# Side-chain replacements in a minibinder against HyCI

The target was the hydrogenase 3 maturation endopeptidase HyCI, from the Terrabacteria group: MSPSDANLKDIRARLGELVTGRKIVLMGVGNELRGDDAFGVWLGERIEHRIPQRVFVTHDLPEDYAVKAADLRPDIVIVLDATNFGGEPGEKHLVAARDVPPTPGVTHRPSLEMMARFIELDAGAETWVLGVQPQMDSVGVGSEMSAPVAAALDALEAMLLEMLLAAEA

The starting design was an 82-residue minibinder: VKLSNAAKGLIKKMRDDVEAILADEGATKQEMHMLFVNHLRDLKKLLDGGEVNKAEMEVILKERVALRARVKAEQRAREARQ

This is the structural model for those sequences.
Amino acid sequence: MSPSDANLKDIRARLGELVTGRKIVLMGVGNELRGDDAFGVWLGERIEHRIPQRVFVTHDLPEDYAVKAADLRPDIVIVLDATNFGGEPGEKHLVAARDVPPTPGVTHRPSLEMMARFIELDAGAETWVLGVQPQMDSVGVGSEMSAPVAAALDALEAMLLEMLLAAEA
Amino acid sequence: VKLSNAAKGLIKKMRDDVEAILADEGATKQEMHMLFVNHLRDLKKLLDGGEVNKAEMEVILKERVALRARVKAEQRAREARQ
């Protein structure tokens, strides 16, 4: 089994455990003009009308959707985002929003931390990041998405559709 | 928690905005919603600028929960009167 296949299998198992029997909302966060930082927006767009769960495609303004998300009274908010974990490009991570590293990068911003805390206080919901490690030289304005992140995007799209379309809850 | 002038200013603005919208009989559901979106936008700017820290963010968000509860209660009361 390749490292990428083992990584996806781990994420599938952990996300499946996390969402079982719970009401979830998803947020696609990112910037389409910045290569790998388009990941969360494009993943959100690809799944939004193909699963029963509510998906917010927030772009770079997740705070504009936080109030609507909280009003849905979810148990969990899943943020789809390119997140710098210091790993290999295309590596997938599932971490609670409070555990996202403070490392400067594409997607770690005070707005994610603020939004997660607001949603917890207002709705009692957990916020988790389903993240992909970007190729750090592929996040500039005008960059194209890197091959490893594009492959992760395709794999996670297929995983989410399989997992969430079939869910009763 | 020791509050900076920026944090105190935002709290005052949030309270004043809520008092104004509660007094405005013509305020729409969308206007009430956007009030709280704008408060989050304001907080984001202060956090990004380093003018407010995590402890201050916590105080502001807790105040906001109380203010939102008041506005939502008034919204429901207005809908019942229609």

The site was a mostly helical surface of the target, with a hydrophobic patch (V67, M114, F118 and L121) bordered by acidic E63, D64, D71, E113 and D122 and basic K68, R73 and R117. Helices 2 and 3 of the binder lay across it, covering the patch with nonpolar side chains and forming salt bridges around its edge.

All structures and effects on binding described here were computed, and only experiments could confirm them. Each round modified the reference, meaning the best design so far, and was compared with it.

Round 1. The replacement A69→R altered a residue on binder helix 3 that had no stable contact with the target. The predicted effect was negative, and the starting design remained the reference. The arginine only grazed target L121 and D122, so it probably added bulk without finding a useful partner.

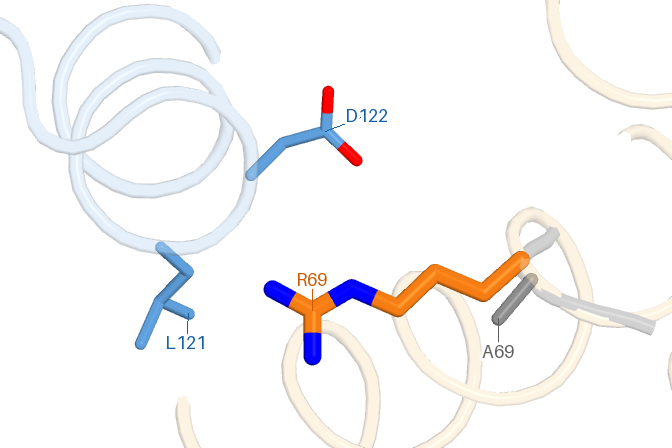
Binder A69→R beside target L121 and D122, with the old side chain in gray, the new one in orange and target residues in blue. In every panel, a dashed line is a polar contact in that particular model; a bond that most other predictions lack is treated as absent in the text.

Round 2. L43→Y was combined with K54→R. Binder L43 had rested on target M114, while K54 had lain against target E113 and formed a salt bridge with it. The modelled interface deteriorated, and both replacements were dropped. Y43 still met M114, and R54 kept the bridge but not the packing. Binder M57 and V65 gained contact with target E113 and D122, respectively, while binder K44 lost M114. The larger ring may have crowded its neighbors, but either replacement could have been responsible.

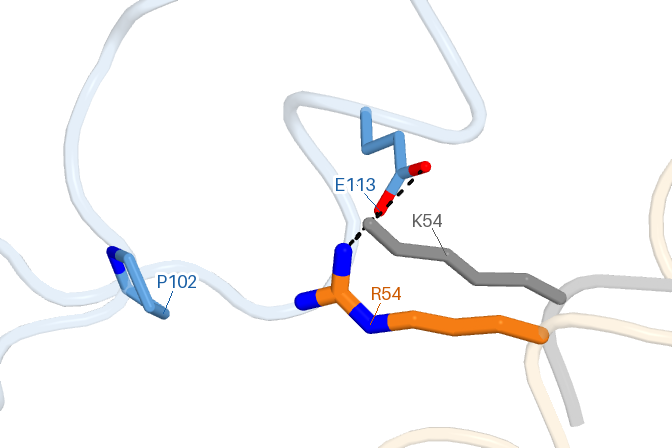
Binder K54→R with target P102 and E113.

Round 3. D48→S removed a charge from binder helix 2, where the aspartate had brushed target P110. The predicted effect was neutral, so D48 stayed. The serine made no lasting contact, and a new salt bridge between binder K44 and target E63 brought no evident net benefit.

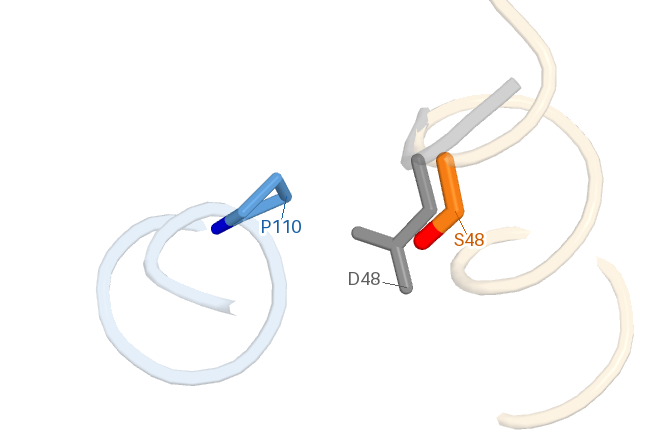
Binder D48→S near target P110.

Round 4. G49→N added a side chain at a helix 2 position that had not engaged the target. It was computed to be unfavorable and was discarded. The asparagine did not engage the target either, leaving the result unexplained by contacts. Glycine may better suit the backbone where this helix ends.

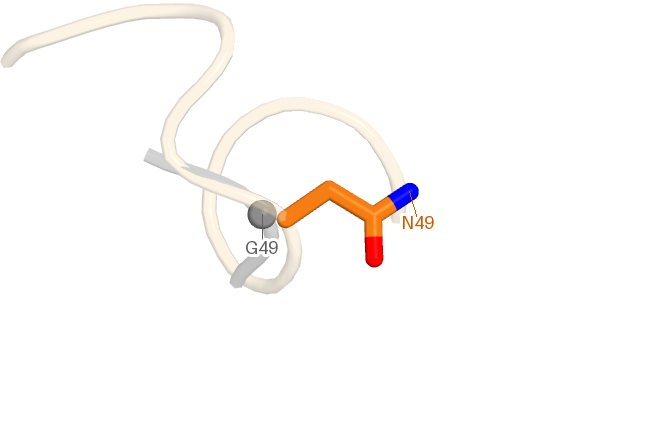
Binder G49→N, with no target residue close enough to draw.

Round 5. Q30→E placed an acid on helix 2, in place of a glutamine with no regular partner on the target. The modelled interface improved, and this variant became the reference. E30 also lacked a partner, so any benefit was presumably indirect, perhaps through helix stability or longer-range electrostatics.

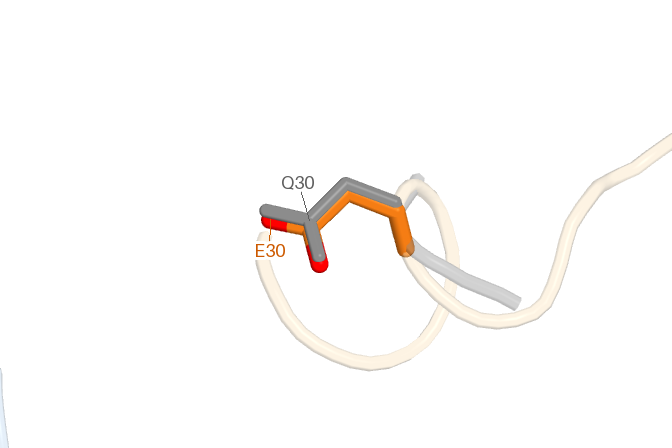
Binder Q30→E, with no target residue in drawing range.

Round 6. V18→T in helix 1 came with G50→R in the loop after helix 2. Neither original residue had a persistent target contact. The predicted effect was positive, and both were carried forward. The new side chains also stayed off the target, but packing shifted elsewhere: binder L61 settled against target M114 and V65 against F118, while binder R68 lost its packing on target D122. A subtle reseating over the hydrophobic patch may have helped, though neither replacement could be credited alone.

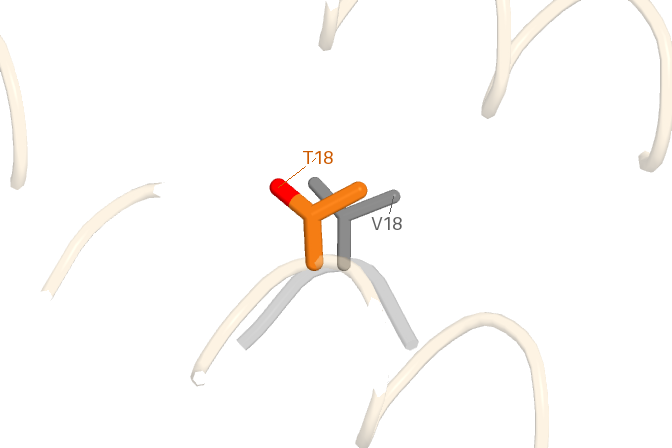
Binder V18→T, with no target residue near enough to show.

Round 7. E31→D on helix 2 was paired with R64→M on helix 3. In the reference, binder E31 had no steady contact, and R64 only skimmed target V67 and F118. The pair was computed to be strongly favorable and entered the reference. M64 packed against F118, as did binder R68, while D31 remained out of contact. A flexible nonpolar methionine plausibly suited this hydrophobic surface better than a charged arginine, although its contribution was not separated from that of D31.

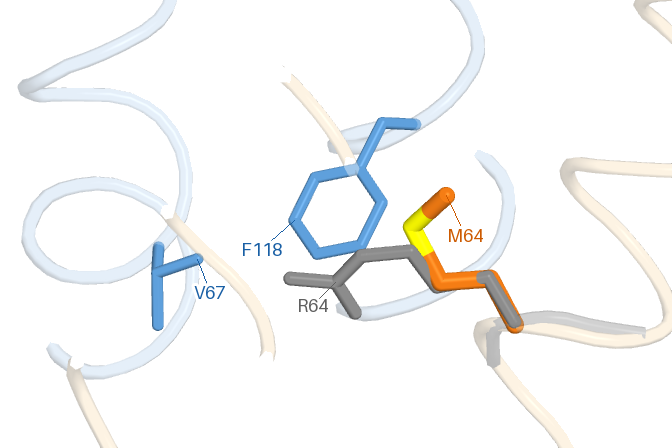
Binder R64→M beside target V67 and F118.

Round 8. F36→W and K54→P were made together. Binder F36 had lightly touched target V67, and K54 still had its packing and salt bridge with target E113. The modelled interface was about as good as before, and neither was kept. W36 made fuller contact with V67 and binder R68 packed against target D122, but P54 let go of E113. Gains may have offset losses, or the E113 bridge may have mattered little.

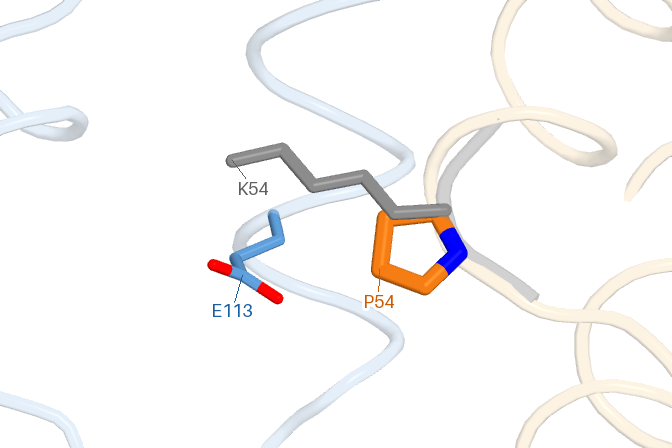
Binder K54→P with target E113.

Round 9. H33→R was tried with R50→E. Binder H33 had leaned on target V67 and K68, whereas R50 had no stable contact. The computed result was essentially unchanged, and the reference stood. R33 preserved the packing but brought a positive charge close to K68, and binder K72 lost its bridge to target D71. E50 stayed off the target. Unless the replacements compensated for each other, a positive charge at position 50 was probably not essential.

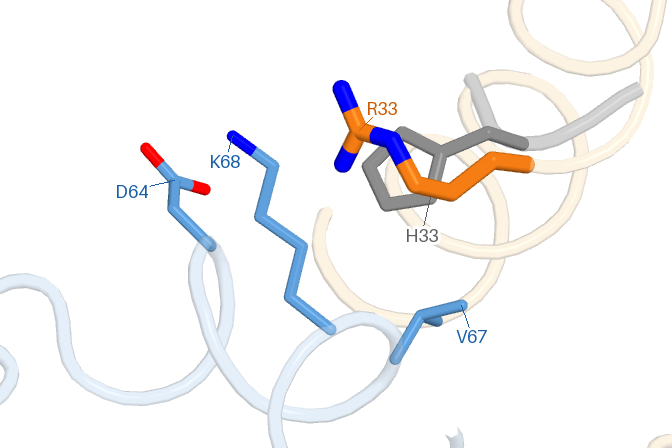
Binder H33→R among target D64, V67 and K68.

Round 10. L43→I moved the branch point of a binder side chain that lay against target M114. This was computed to be neutral and was not adopted. Isoleucine maintained the contact, although binder L61 lost its packing on target F118. The position appeared to tolerate a different aliphatic shape.

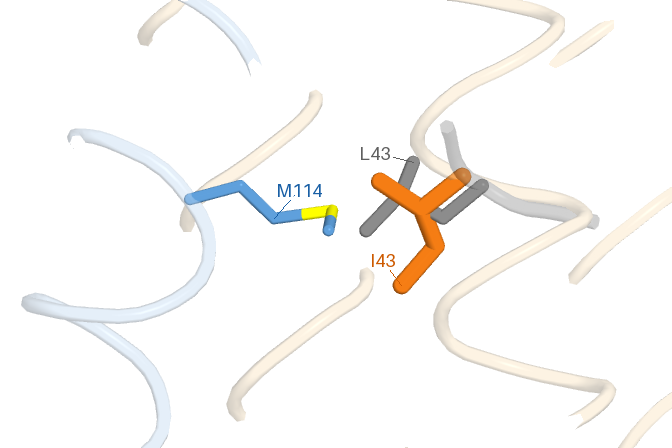
Binder L43→I next to target M114.

Round 11. L43→M exchanged the same leucine, on target M114, for an unbranched side chain. The predicted effect was negligible, so leucine remained. M43 still covered M114, and binder L47 reached target P110, while binder K44 lost M114. Together with the isoleucine result, this suggested that a medium-sized nonpolar residue was sufficient here.

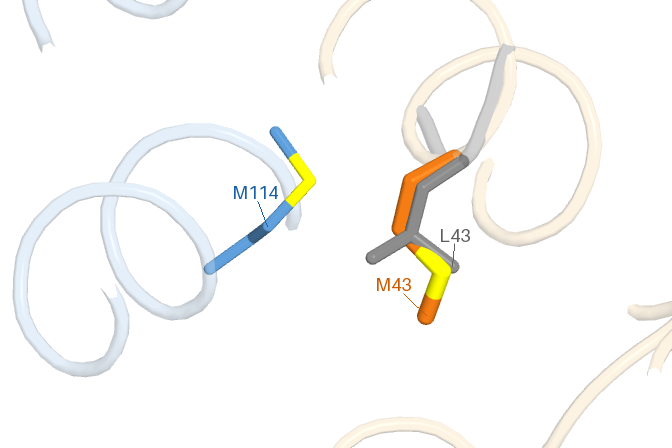
Binder L43→M next to target M114.

Round 12. M57→F and L61→F put aromatic rings on helix 3. Binder M57 had contacted target E113 and M114, and L61 had nestled among M114, R117 and F118. The modelled interface deteriorated sharply, and the pair was rejected. F57 touched M114 and R117, and F61 added target L121 to the leucine's contacts, but binder K54 lost its E113 bridge and K62 came away from L121. The rigid rings probably disturbed a close fit, though the cost could not be assigned to either one.

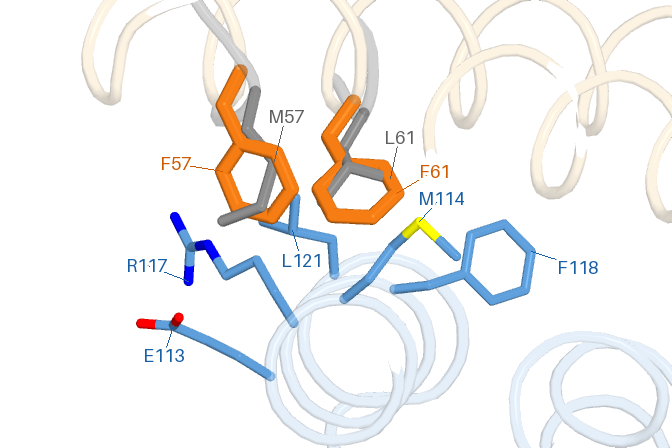
Binder M57→F and L61→F with target E113, M114, R117, F118 and L121.

Round 13. E58→R accompanied R68→Y. Binder E58 had formed a salt bridge with target R117, while R68 had bridged target D71 and D122 and rested on F118. The predicted effect was strongly negative, and the reference was retained. The variant could not be placed reliably on the target, so its contacts were unknown. Repulsion between binder R58 and target R117 was one plausible cause, and removal of the original salt bridges was another.

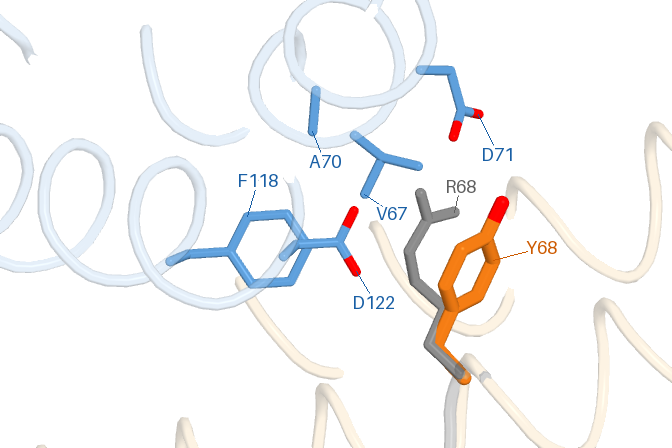
Binder R68→Y in the variant superimposed on the reference pose, with target V67, A70, D71, F118 and D122.

Round 14. R68→Y was made alone, again replacing the arginine that met target D71, D122 and F118. The modelled interface held roughly level, and R68 stayed. The tyrosine packed against target V67, D71 and D122 and hydrogen-bonded to D71, while binder K72 switched its bridge from D71 to D122. These contacts apparently made up for those lost, pointing to E58→R, alone or in combination, as the source of the previous round's large setback.

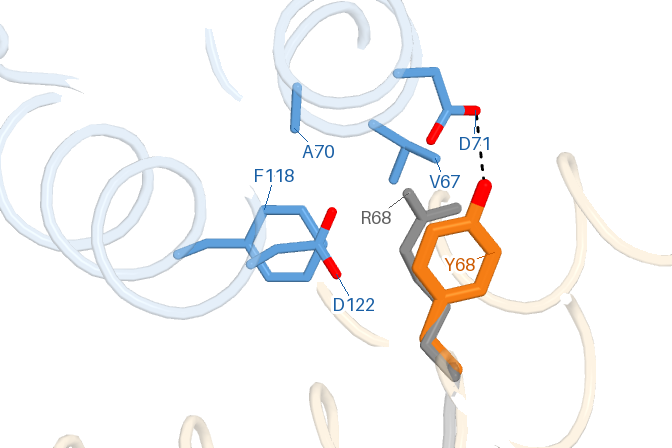
Binder R68→Y with target V67, A70, D71, F118 and D122.

Round 15. E58→D shortened the binder acid paired with target R117. Little difference was predicted, and E58 was retained. Aspartate preserved the salt bridge, suggesting that charge mattered more here than side-chain length.

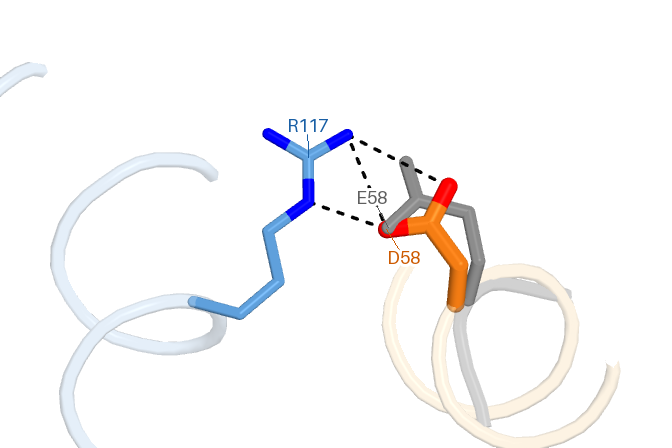
Binder E58→D opposite target R117.

The best design was the reference established in round 7. It carried V18→T, Q30→E, E31→D, G50→R and R64→M, had a confidently predicted interface, and was computed to be far more favorable than the start.

Its sequence was: VKLSNAAKGLIKKMRDDTEAILADEGATKEDMHMLFVNHLRDLKKLLDGREVNKAEMEVILKEMVALRARVKAEQRAREARQ

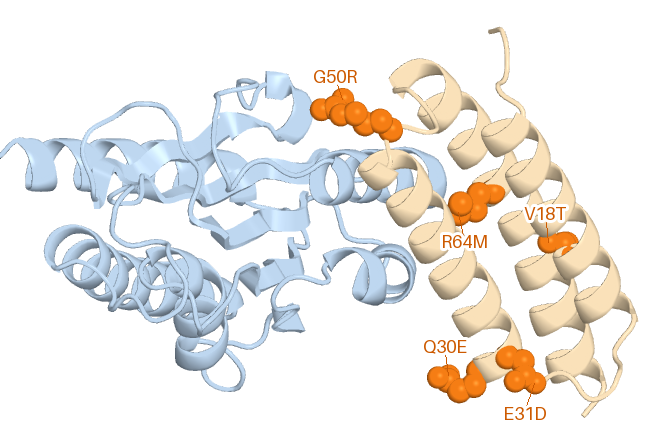
The final complex, with the target in pale blue, the binder in pale orange and side chains that differ from the start as orange spheres.

Against this target, the predictions favored aliphatic side chains over the hydrophobic patch. Binder L40, L43, L47, M57 and L61 surrounded target M114, binder L40, L61, M64 and V65 covered F118, and binder V37 joined H33 on V67. Position 43 accepted leucine, isoleucine or methionine, and methionine at 64 was part of the largest gain. Around the patch, the preferred design paired binder R41 with target D64, K54 with E113, E58 with R117, R68 with D71 and D122, and K72 with D71. Either acid served at 58, tyrosine could stand in at 68, and the bridge from 54 was dispensable alongside W36.

The predictions argued against phenylalanines at both 57 and 61, arginine at 58 with tyrosine at 68, and tyrosine at 43 with arginine at 54, as well as arginine at 69 or asparagine at 49. Outside the interface they favored E30 and the T18 and R50 pair, for reasons the contacts did not settle. At the site itself, they favored a nonpolar center without added aromatic bulk, an acid facing target R117, and charged or hydrogen-bonding partners for the acidic rim.